# A Two-Helix Minibinder on a Strand-Built Face of a DUF2911 Protein

## The sequences and the site

The target was a DUF2911 domain-containing protein from Acidobacteriota, possibly one domain of it.

Target sequence: MMGAPLNRLMAVMAVLTAVSAAQQAATSSSASASGSSASSSTATCSLEDGKELYVRYNAIPASKERIVNGKPFTPGGSPMTLFTETKLGFGNSTIPVGAYSLYAIPGKDHWTLVVNKNVTAGSAYDERQDLARGPMETAQVSDPGSTLDIAFAHVGPRCTLRIYFGKSASFADFMEK

The binder was a 72-residue minibinder.

Starting binder sequence: MESEAEIRRDFREVLLSLEEPDPEALQQFFEILARYREGEGDPDELRRLADQIENPSLKQIALRMVDNAEAQ

Computed backbone of the complex, before any changes:
């Protein structure tokens, strides 16, 4: 079989889906306040074979929430969502193709990233639905941004998830399998 | 025939804008996507799987993917 003959058009650009606030609603009247709605933002990792991972999240202001040790980080009241087009290795686990909730759990010495099977909106974290857990490497940021920012770094078969929130930076590796 | 770039763009928009994703619908959709990208699976079987997806937008994209694969 010649390469991937079906997939010549994987040039889906990373598209920031954050838009100005108060969309969907009717027109806002006079002086439009610069209120950003809690619209979702997206981080994308494009692998060499054209398969992609996406993380959807609420880019909340860092001033609006605090990190609490042992409490799953659910920005804006919802977990981040992982979509993967390929089988991934994470920690000692394999993550099938699909959609999952991501919970970052802060700890005293390090954070833990949890991949959870329940993507139902509004559901509370149910650890019985955990598919995988792995440590997050952490660091301090000297020039913190004002909002939650999630990005990927791609190297070969590896997508490193980077979570920046206030002075905290957390990192976890997903490996294509 | 519809271009793969067009299907991909629409698929990404639908997937990432879902407010209340049904876990079963997502798993059904991603199973079809995986087979579509690998060029595997009987088109009639994949169409049957796509028809089971309750989310209309995900179903439509899945059927477009199957139709595109069958045309090749």
């Amino acid at each position: 079989m010649m390469g991937a003959p079906l997939n010549r058009l994987m040039a889906v650009m990373a598209v920031l889906t954050a838009v100005s606030a108060a969309q969907q609603a009717a027109t806002s009247s006079s002086a439009s306040a610069s209120g950003s709605s809690a619209s979702s933002s997206t981080a994308t990792c494009s692998l060499e074979d054209g398969k992609e991972l996406y993380v959807r999240y609420n880019a909340i202001p860092a001033s609006k929430e605090r990190i609490v040790n042992g409490k799953p980080f659910t920005p804006g009241g919802s977990p981040m969502t992982l979509f993967t087009e390929t089988k991934l290795g994470f920690g000692n686990s394999t993550i099938p193709v699909g959609a999952y909730s991501l919970y970052a759990i802060p700890g005293k010495d390090h954070w833990t990233l949890v991949v959870n099977k329940n993507v139902t909106a509004g559901s509370a974290y149910d650890e019985r639905q955990d598919l995988a857990r792995g440590p997050m490497e952490t660091a301090q940021v000297s020039d913190p941004g004002s909002t939650l920012d999630i990005a990927f770094a791609h190297v070969g078969p590896r997508c490193t998830l980077r979570i920046y929130f206030g002075k905290s930076a957390s990192f976890a590796d997903f490996m294509e399998k | 025939m519809e271009s793969e770039a067009e299907i991909r763009r629409d698929f990404r928009e639908v997937l990432l804008s879902l407010e209340e994703p049904d876990p079963e619908a997502l798993q059904q959709f991603f199973e079809i996507l995986a087979r579509y990208r690998e060029g595997e699976g009987d088109p009639d079987e994949l169409r049957r799987l796509a028809d089971q997806i309750e989310n209309p937008s995900l179903k439509q994209i899945a059927l477009r993917m199957v139709d595109n694969a069958e045309a090749q």

The structures and the binding outcomes described here were all computed, not measured, and any of them may be mistaken.

The site lay mostly on target strands. Phe83, Val97, Gly98 and Ala99 offered a nonpolar surface. Around it were polar and charged neighbors: Thr42, Thr44, Glu52, Tyr54, Arg56 and Glu85, with Gly50 and Lys51 at one edge. In the starting design, helix 1 of the binder set Leu15 and Leu16 against Phe83 and paired Arg8 with Glu85. Helix 2 laid Phe30 on the nonpolar surface, and a short loop joined the helices.

## The nonpolar surface and helix 1

The first variant carried F30W, in helix 2. For it, we'd expect binding to be weaker than the starting design's. Phe30 had packed against Phe83, Val97 and Gly98 of the target. With tryptophan, the model gave no dependable placement of the binder, perhaps because the larger ring system fitted poorly. The starting design remained the working design.

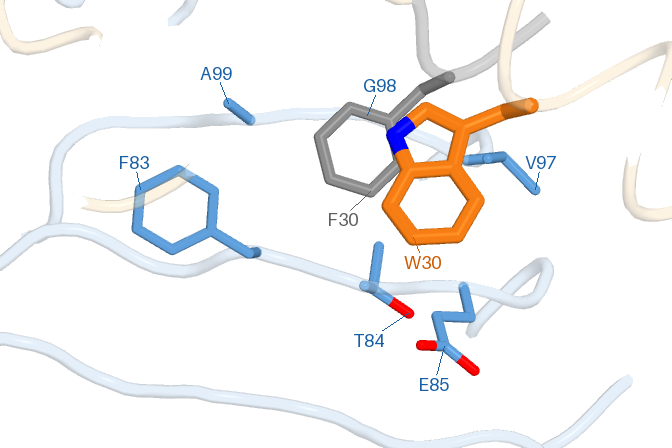
Close-up of F30W, with the old side chain in gray, the new one in orange and target residues, including Phe83, Val97 and Gly98, in blue. Throughout, dashed lines are the polar contacts of just the one model drawn; the text goes by what most predictions agree on, which may be fewer bonds.

The next variant combined R12P, in helix 1, with L18A, in the loop. The likely effect of the pair was that binding got weaker. Arg12 had packed on Tyr54, and the backbone of Leu18 had hydrogen-bonded to Arg56. Neither contact could be traced afterward, as no trustworthy complex was predicted. Proline tends to break helices, which may have contributed, but the two changes were not separated. The working design was kept.

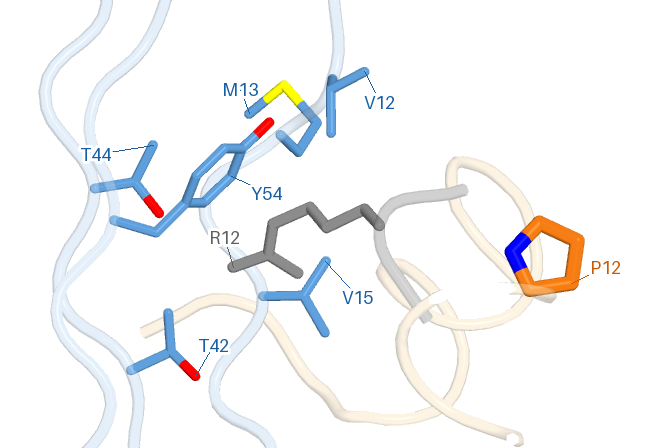
Close-up of R12P, laid onto the earlier design's pose, with target residues Thr42, Thr44 and Tyr54.

F11Y altered helix 1 beside Glu85. With this change, the predicted hold of the binder on the target tightened. Phe11 had only packed on Glu85; Tyr11 still did so and added a hydrogen bond to it. A hydroxyl group probably suits an acidic neighbor better than a purely nonpolar ring edge. F11Y entered the working design.

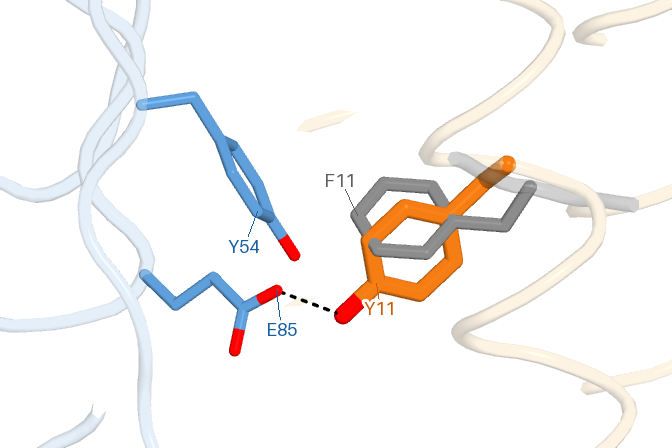
Close-up of F11Y, with target residues Tyr54 and Glu85.

## The acidic edge and the loop

R8Y and L18T were then made together. The pair was predicted to be strongly favorable for binding. Arg8 had hydrogen-bonded to the backbone of Gly50 and formed a salt bridge with Glu85, whereas Tyr8 only packed on Glu85. Thr18 lost the loop's backbone hydrogen bond to Arg56. The pose shifted, and Arg12 of the binder moved from Tyr54 to Gly50, Glu52 and Glu85, while Leu16 let go of Phe83 and Arg56. Arg12 may have made up for the charge lost at position 8, but the contacts do not account for so large a gain. Both changes were carried forward.

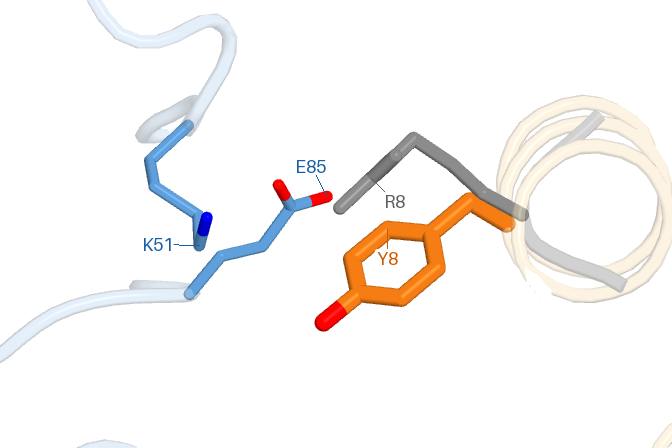
Close-up of R8Y, with the old binder laid onto the new pose and target residues Lys51 and Glu85.

The following variant brought A5E and Y8R in helix 1 and E20L in the loop. In the presence of all three, binding to the target appeared, by prediction, greatly enhanced. Arg8 hydrogen-bonded to the backbone of Gly50 and formed salt bridges with Glu52 and Glu85. Leu20 packed on Phe83, where Glu20 had contacted Ser40 and Arg56. Residue 5 had no steady contact before or after. The pose shifted again: Arg12 returned to Tyr54 and hydrogen-bonded to Thr44, and Leu16 regained Phe83. A positive charge between two acids, and a nonpolar side chain near Phe83, both seem well matched, though no single change can be credited. All three joined the working design.

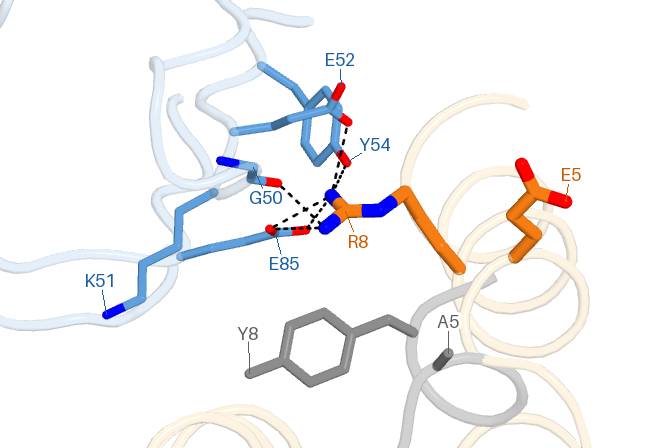
Close-up of Y8R and A5E, with target residues Gly50, Glu52 and Glu85.

## Around Phe83

L15E, F30N and R37L were introduced together. For this variant, we'd expect binding to be far weaker than the working design's. Leu15 had packed on Phe83, with its backbone hydrogen-bonded to Arg56; Phe30 had covered Phe83, Val97, Gly98 and Ala99; and Arg37 had hydrogen-bonded to the backbone of Gly50. The model could not settle on a pose. Placing a charge and a polar amide near nonpolar target residues was a likely cause, though the three changes were not told apart. The working design stood.

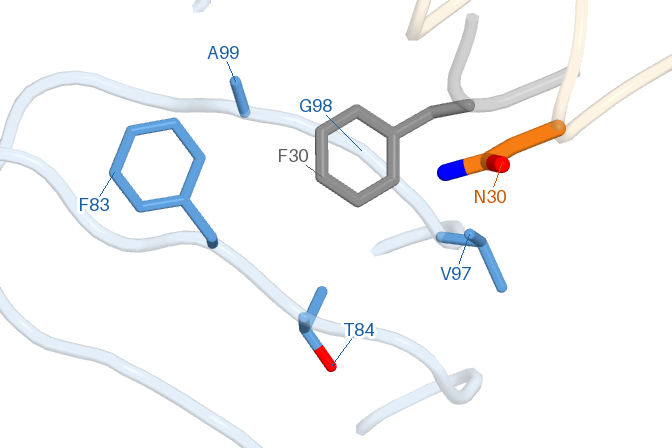
Close-up of F30N, laid onto the earlier design's pose, with target residues Phe83, Val97, Gly98 and Ala99.

L16I changed only the shape of a nonpolar side chain in helix 1. Its likely effect was that binding got weaker. Leu16 had packed on Thr42, Tyr54 and Phe83. Ile16 kept Thr42 alone, although its backbone gained a hydrogen bond to Ser40. The branching of isoleucine, closer to the backbone, may have reached the two aromatic residues less well. Leu16 was retained.

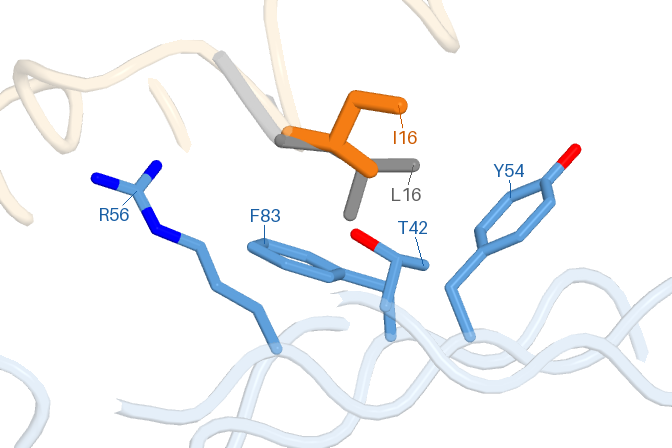
Close-up of L16I, with target residues Thr42, Tyr54 and Phe83.

Another variant joined R8G, Y11F and E13R, all in helix 1. With these changes, the predicted hold on the target loosened greatly. Gly8 kept none of Arg8's contacts with Gly50, Glu52 and Glu85. Phe11 still packed on Glu85 but lost the hydrogen bond, and residue 13 touched nothing steadily in either design. Arg12 also lost Thr44, while Ser17 and Leu20 gained contacts with Arg56. Losing the charge and hydroxyl that faced the target's acids plausibly explains much of this. The working design was unchanged.

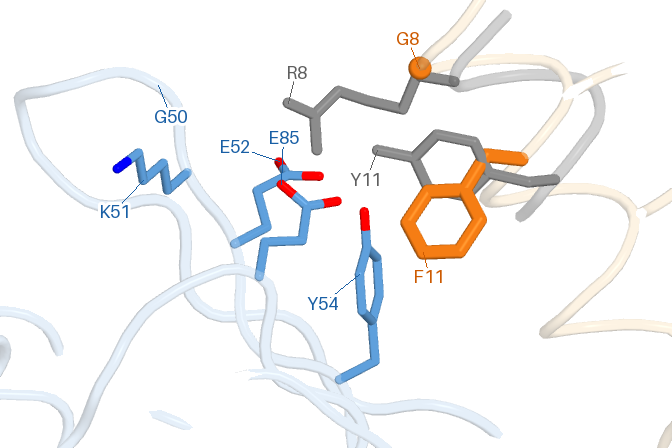
Close-up of R8G and Y11F, with target residues Gly50, Glu52 and Glu85.

L20M, in the loop, was predicted to be unfavorable for binding. Met20 kept Phe83 and added packing on Arg56 and Thr81. Leu16 exchanged Tyr54 for Arg56, and the backbone of Ser17 gained a hydrogen bond to Arg56. The contacts on their own do not explain the loss. Leu20 stayed.

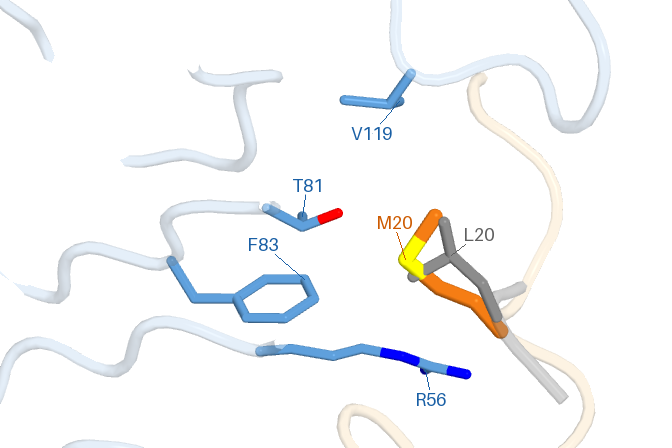
Close-up of L20M, with target residues Arg56, Thr81 and Phe83.

## The outer face of helix 2

S17T, in helix 1, was paired with R37Y, in helix 2. In their presence, binding to the target appeared unaffected, as far as the model could tell. Residue 17 only grazed Arg56 either way. Arg37 gave up its hydrogen bond to the backbone of Gly50, and Tyr37 packed on Lys51 and Glu85 instead. Leu33 gained packing on Glu85, while Arg8 lost its packing on Glu52 and Glu38 its salt bridge with Lys51. These gains and losses may have balanced. The working design was not replaced.

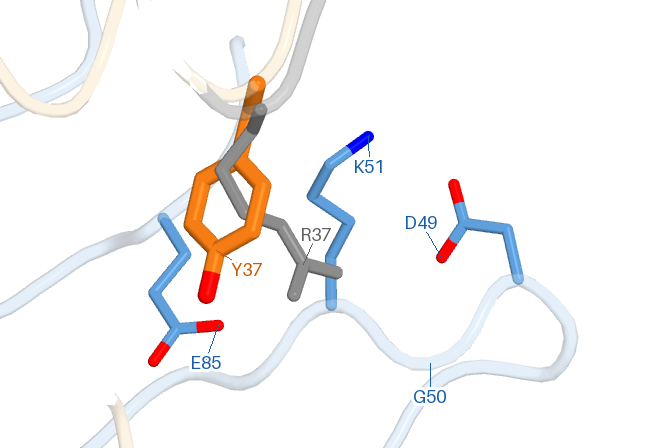
Close-up of R37Y, with target residues Gly50, Lys51 and Glu85.

The next variant held R12F in helix 1 and L33K and E38K in helix 2. For it, we'd expect binding to be weaker than the working design's. Phe12 packed on Tyr54 and Phe83 but lost Arg12's hydrogen bond to Thr44. Lys33 formed salt bridges with Glu52 and Glu85. Lys38 packed on Asp49 and Gly50, where Glu38 had paired with Lys51. The binder sat in a different pose, so the contacts cannot be weighed one by one. The changes were not adopted.

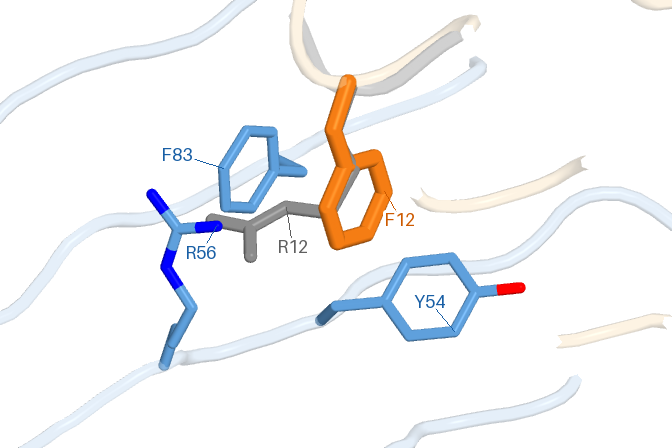
Close-up of R12F, with the old binder laid onto the new pose and target residues Tyr54, Arg56 and Phe83.

## Positions 13, 15, 16, 20 and 30

E13K, L15W and L20T came together. Their likely joint effect was that binding got much weaker. Trp15 kept its backbone hydrogen bond to Arg56 but packed on Tyr54 instead of Phe83. Thr20 left Phe83 for Arg56, and Leu16 lost Phe83 as well. Residue 13 again had no steady contact. With three binder side chains gone from Phe83, poorer nonpolar cover is a reasonable explanation. The working design was kept.

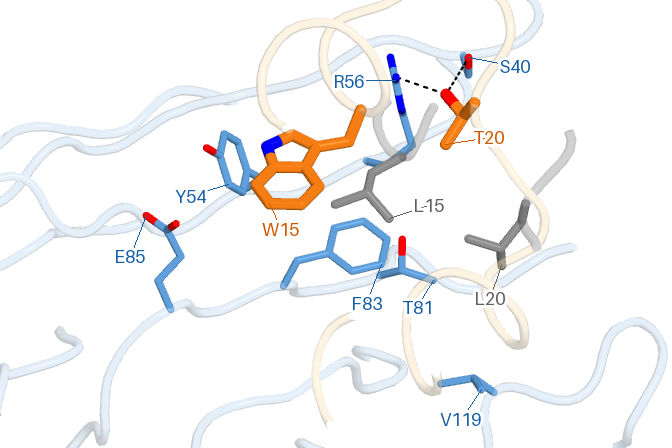
Close-up of L15W and L20T, with target residues Tyr54, Arg56 and Phe83.

E13D, L15R and L20F formed another group. With them, the predicted hold on the target loosened greatly. Leu15 and Leu20 had both packed on Phe83, but no pose could be trusted for their replacements. A charged arginine in place of Leu15 may have suited Phe83 badly; the share of each change is unknown. None was carried forward.

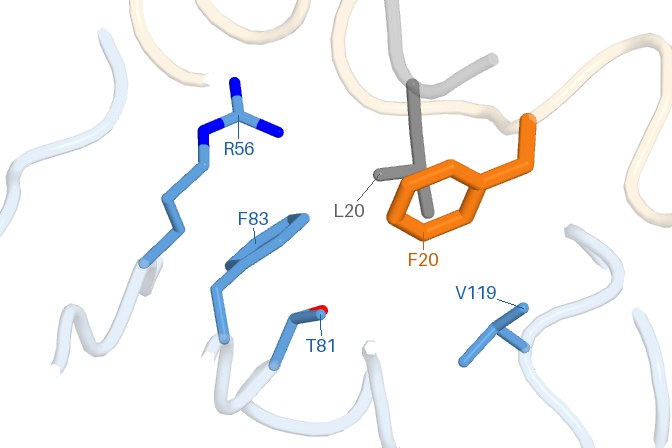
Close-up of L20F, with target residues Arg56, Thr81 and Phe83.

F30M stood alone in helix 2. It was predicted to be strongly unfavorable for binding. Met30 still packed on Phe83 and Gly98 but lost Val97 and Ala99. Leu15 lost its backbone hydrogen bond to Arg56, while Ser17 gained one and Leu20 packed on Arg56. The flexible, non-aromatic side chain probably covered the nonpolar surface less well. Phe30 remained.

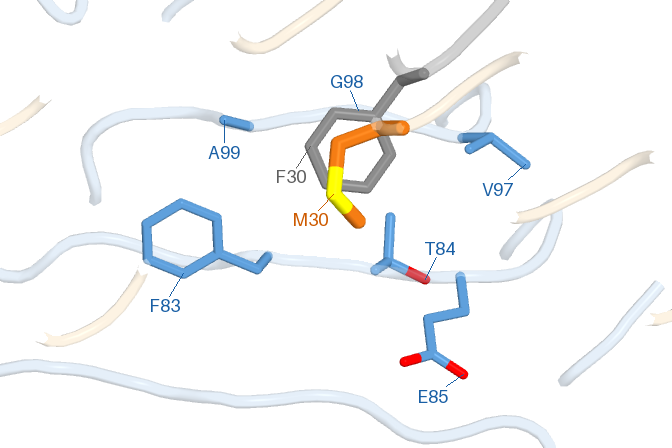
Close-up of F30M, with target residues Phe83, Val97, Gly98 and Ala99.

E13S and L15A, in helix 1, were combined with E19S, in the loop. In their presence, binding to the target appeared, by prediction, greatly diminished. Glu19 had merely brushed Arg56, whereas Leu15 had packed on Phe83. The model offered no firm arrangement for the variant. Alanine's small size may have left Phe83 underfilled, though the group was not dissected. The working design was unchanged.

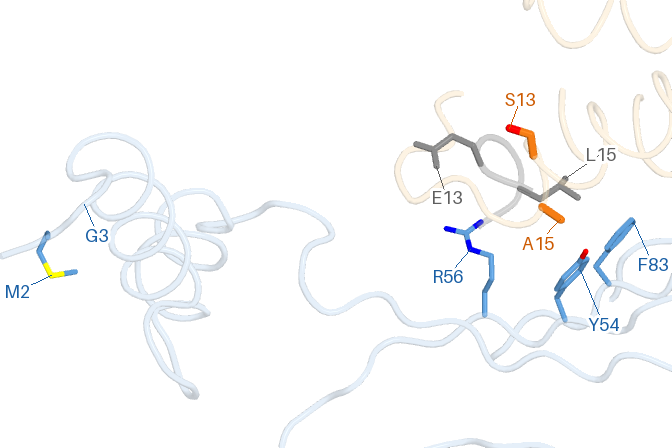
Close-up of L15A and E13S, with target residues Tyr54, Arg56 and Phe83.

E13L, L15I and F30M were also tried together. For this variant, we'd expect binding to be far weaker than the working design's. Ile15 kept its backbone hydrogen bond to Arg56 but lost Phe83, and Met30 packed on Gly98 alone. As the pose shifted, Arg8 lost both its salt bridges, with Glu52 and Glu85. Leu26 newly packed on Phe83, and Ser17 and Leu20 gained contacts with Arg56. Loss of both nonpolar and charged contacts fits the result. The working design held its place.

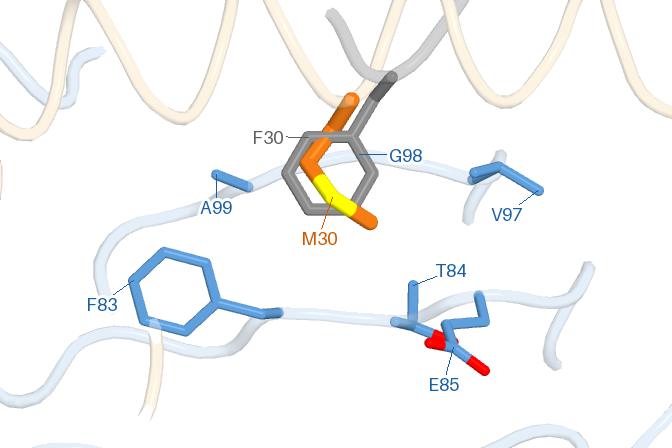
Close-up of F30M in the variant with E13L and L15I, with target residues Phe83, Val97, Gly98 and Ala99.

L16S put a small polar side chain in helix 1. Its likely effect was that binding got much weaker. Ser16 only grazed Ser40, Thr42 and Arg56, losing Leu16's packing on Tyr54 and Phe83. Arg12 lost its hydrogen bond to Thr44. New contacts from Ser17 and Leu20 to Arg56, and from Leu26 to Phe83, did not appear to compensate. A side chain this small and polar probably could not replace leucine's nonpolar cover. Leu16 was kept.

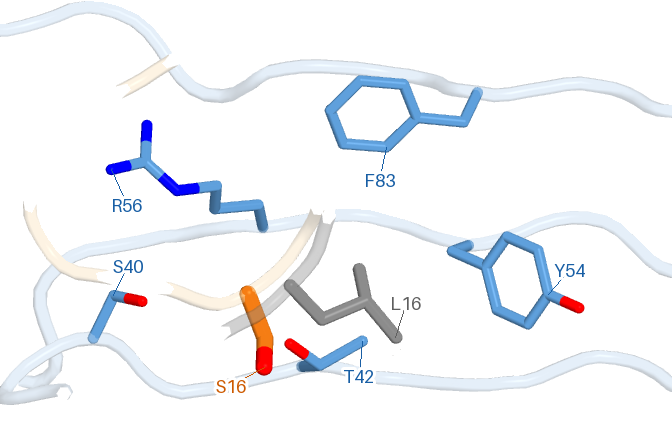
Close-up of L16S, with target residues Thr42, Tyr54 and Phe83.

## The final design

The best design overall was the one reached with A5E, Y8R and E20L. It differed from the start by A5E, F11Y, L18T and E20L, and was predicted to bind far more strongly.

Final binder sequence: MESEEEIRRDYREVLLSTELPDPEALQQFFEILARYREGEGDPDELRRLADQIENPSLKQIALRMVDNAEAQ

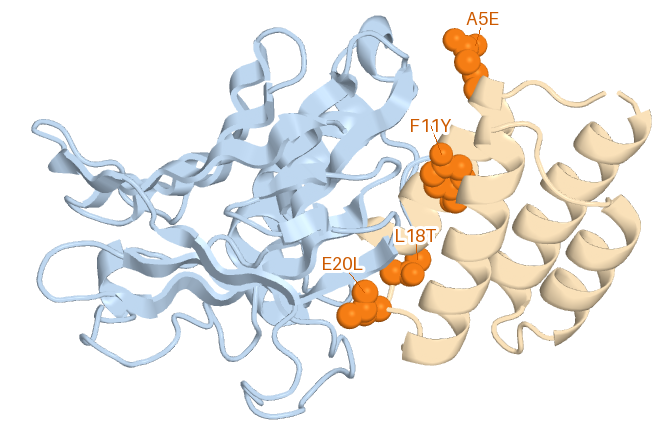
The whole final complex, with the target in pale blue, the binder in pale orange and the side chains that differ from the start as orange spheres.

## What this target wants from a binder

The predictions favor a nonpolar center on Phe83, Val97, Gly98 and Ala99. Position 30 should stay phenylalanine: tryptophan and methionine each did worse alone, and asparagine failed in company. Position 16 wants leucine, since isoleucine was worse and serine much worse. Leucine is also favored at position 20, where methionine alone was worse. At position 15, five replacements for leucine all came in much weaker variants, but never alone, so its importance is likely rather than isolated.

Near Glu52 and Glu85, the predictions favor tyrosine at position 11, where its gain over phenylalanine was seen alone. Arginine at position 8 suits the acids, yet tyrosine there also featured in an improved variant, so that preference is less certain. Arg12 made useful polar contacts, but its replacements were never tested alone. Position 37 seems more tolerant, as tyrosine, paired with S17T, matched arginine.

What to avoid, on these predictions, is polar or undersized side chains facing Phe83, and loss of the groups that meet the acidic residues. Counting contacts is not enough: L20M gained several and was still predicted to bind less well.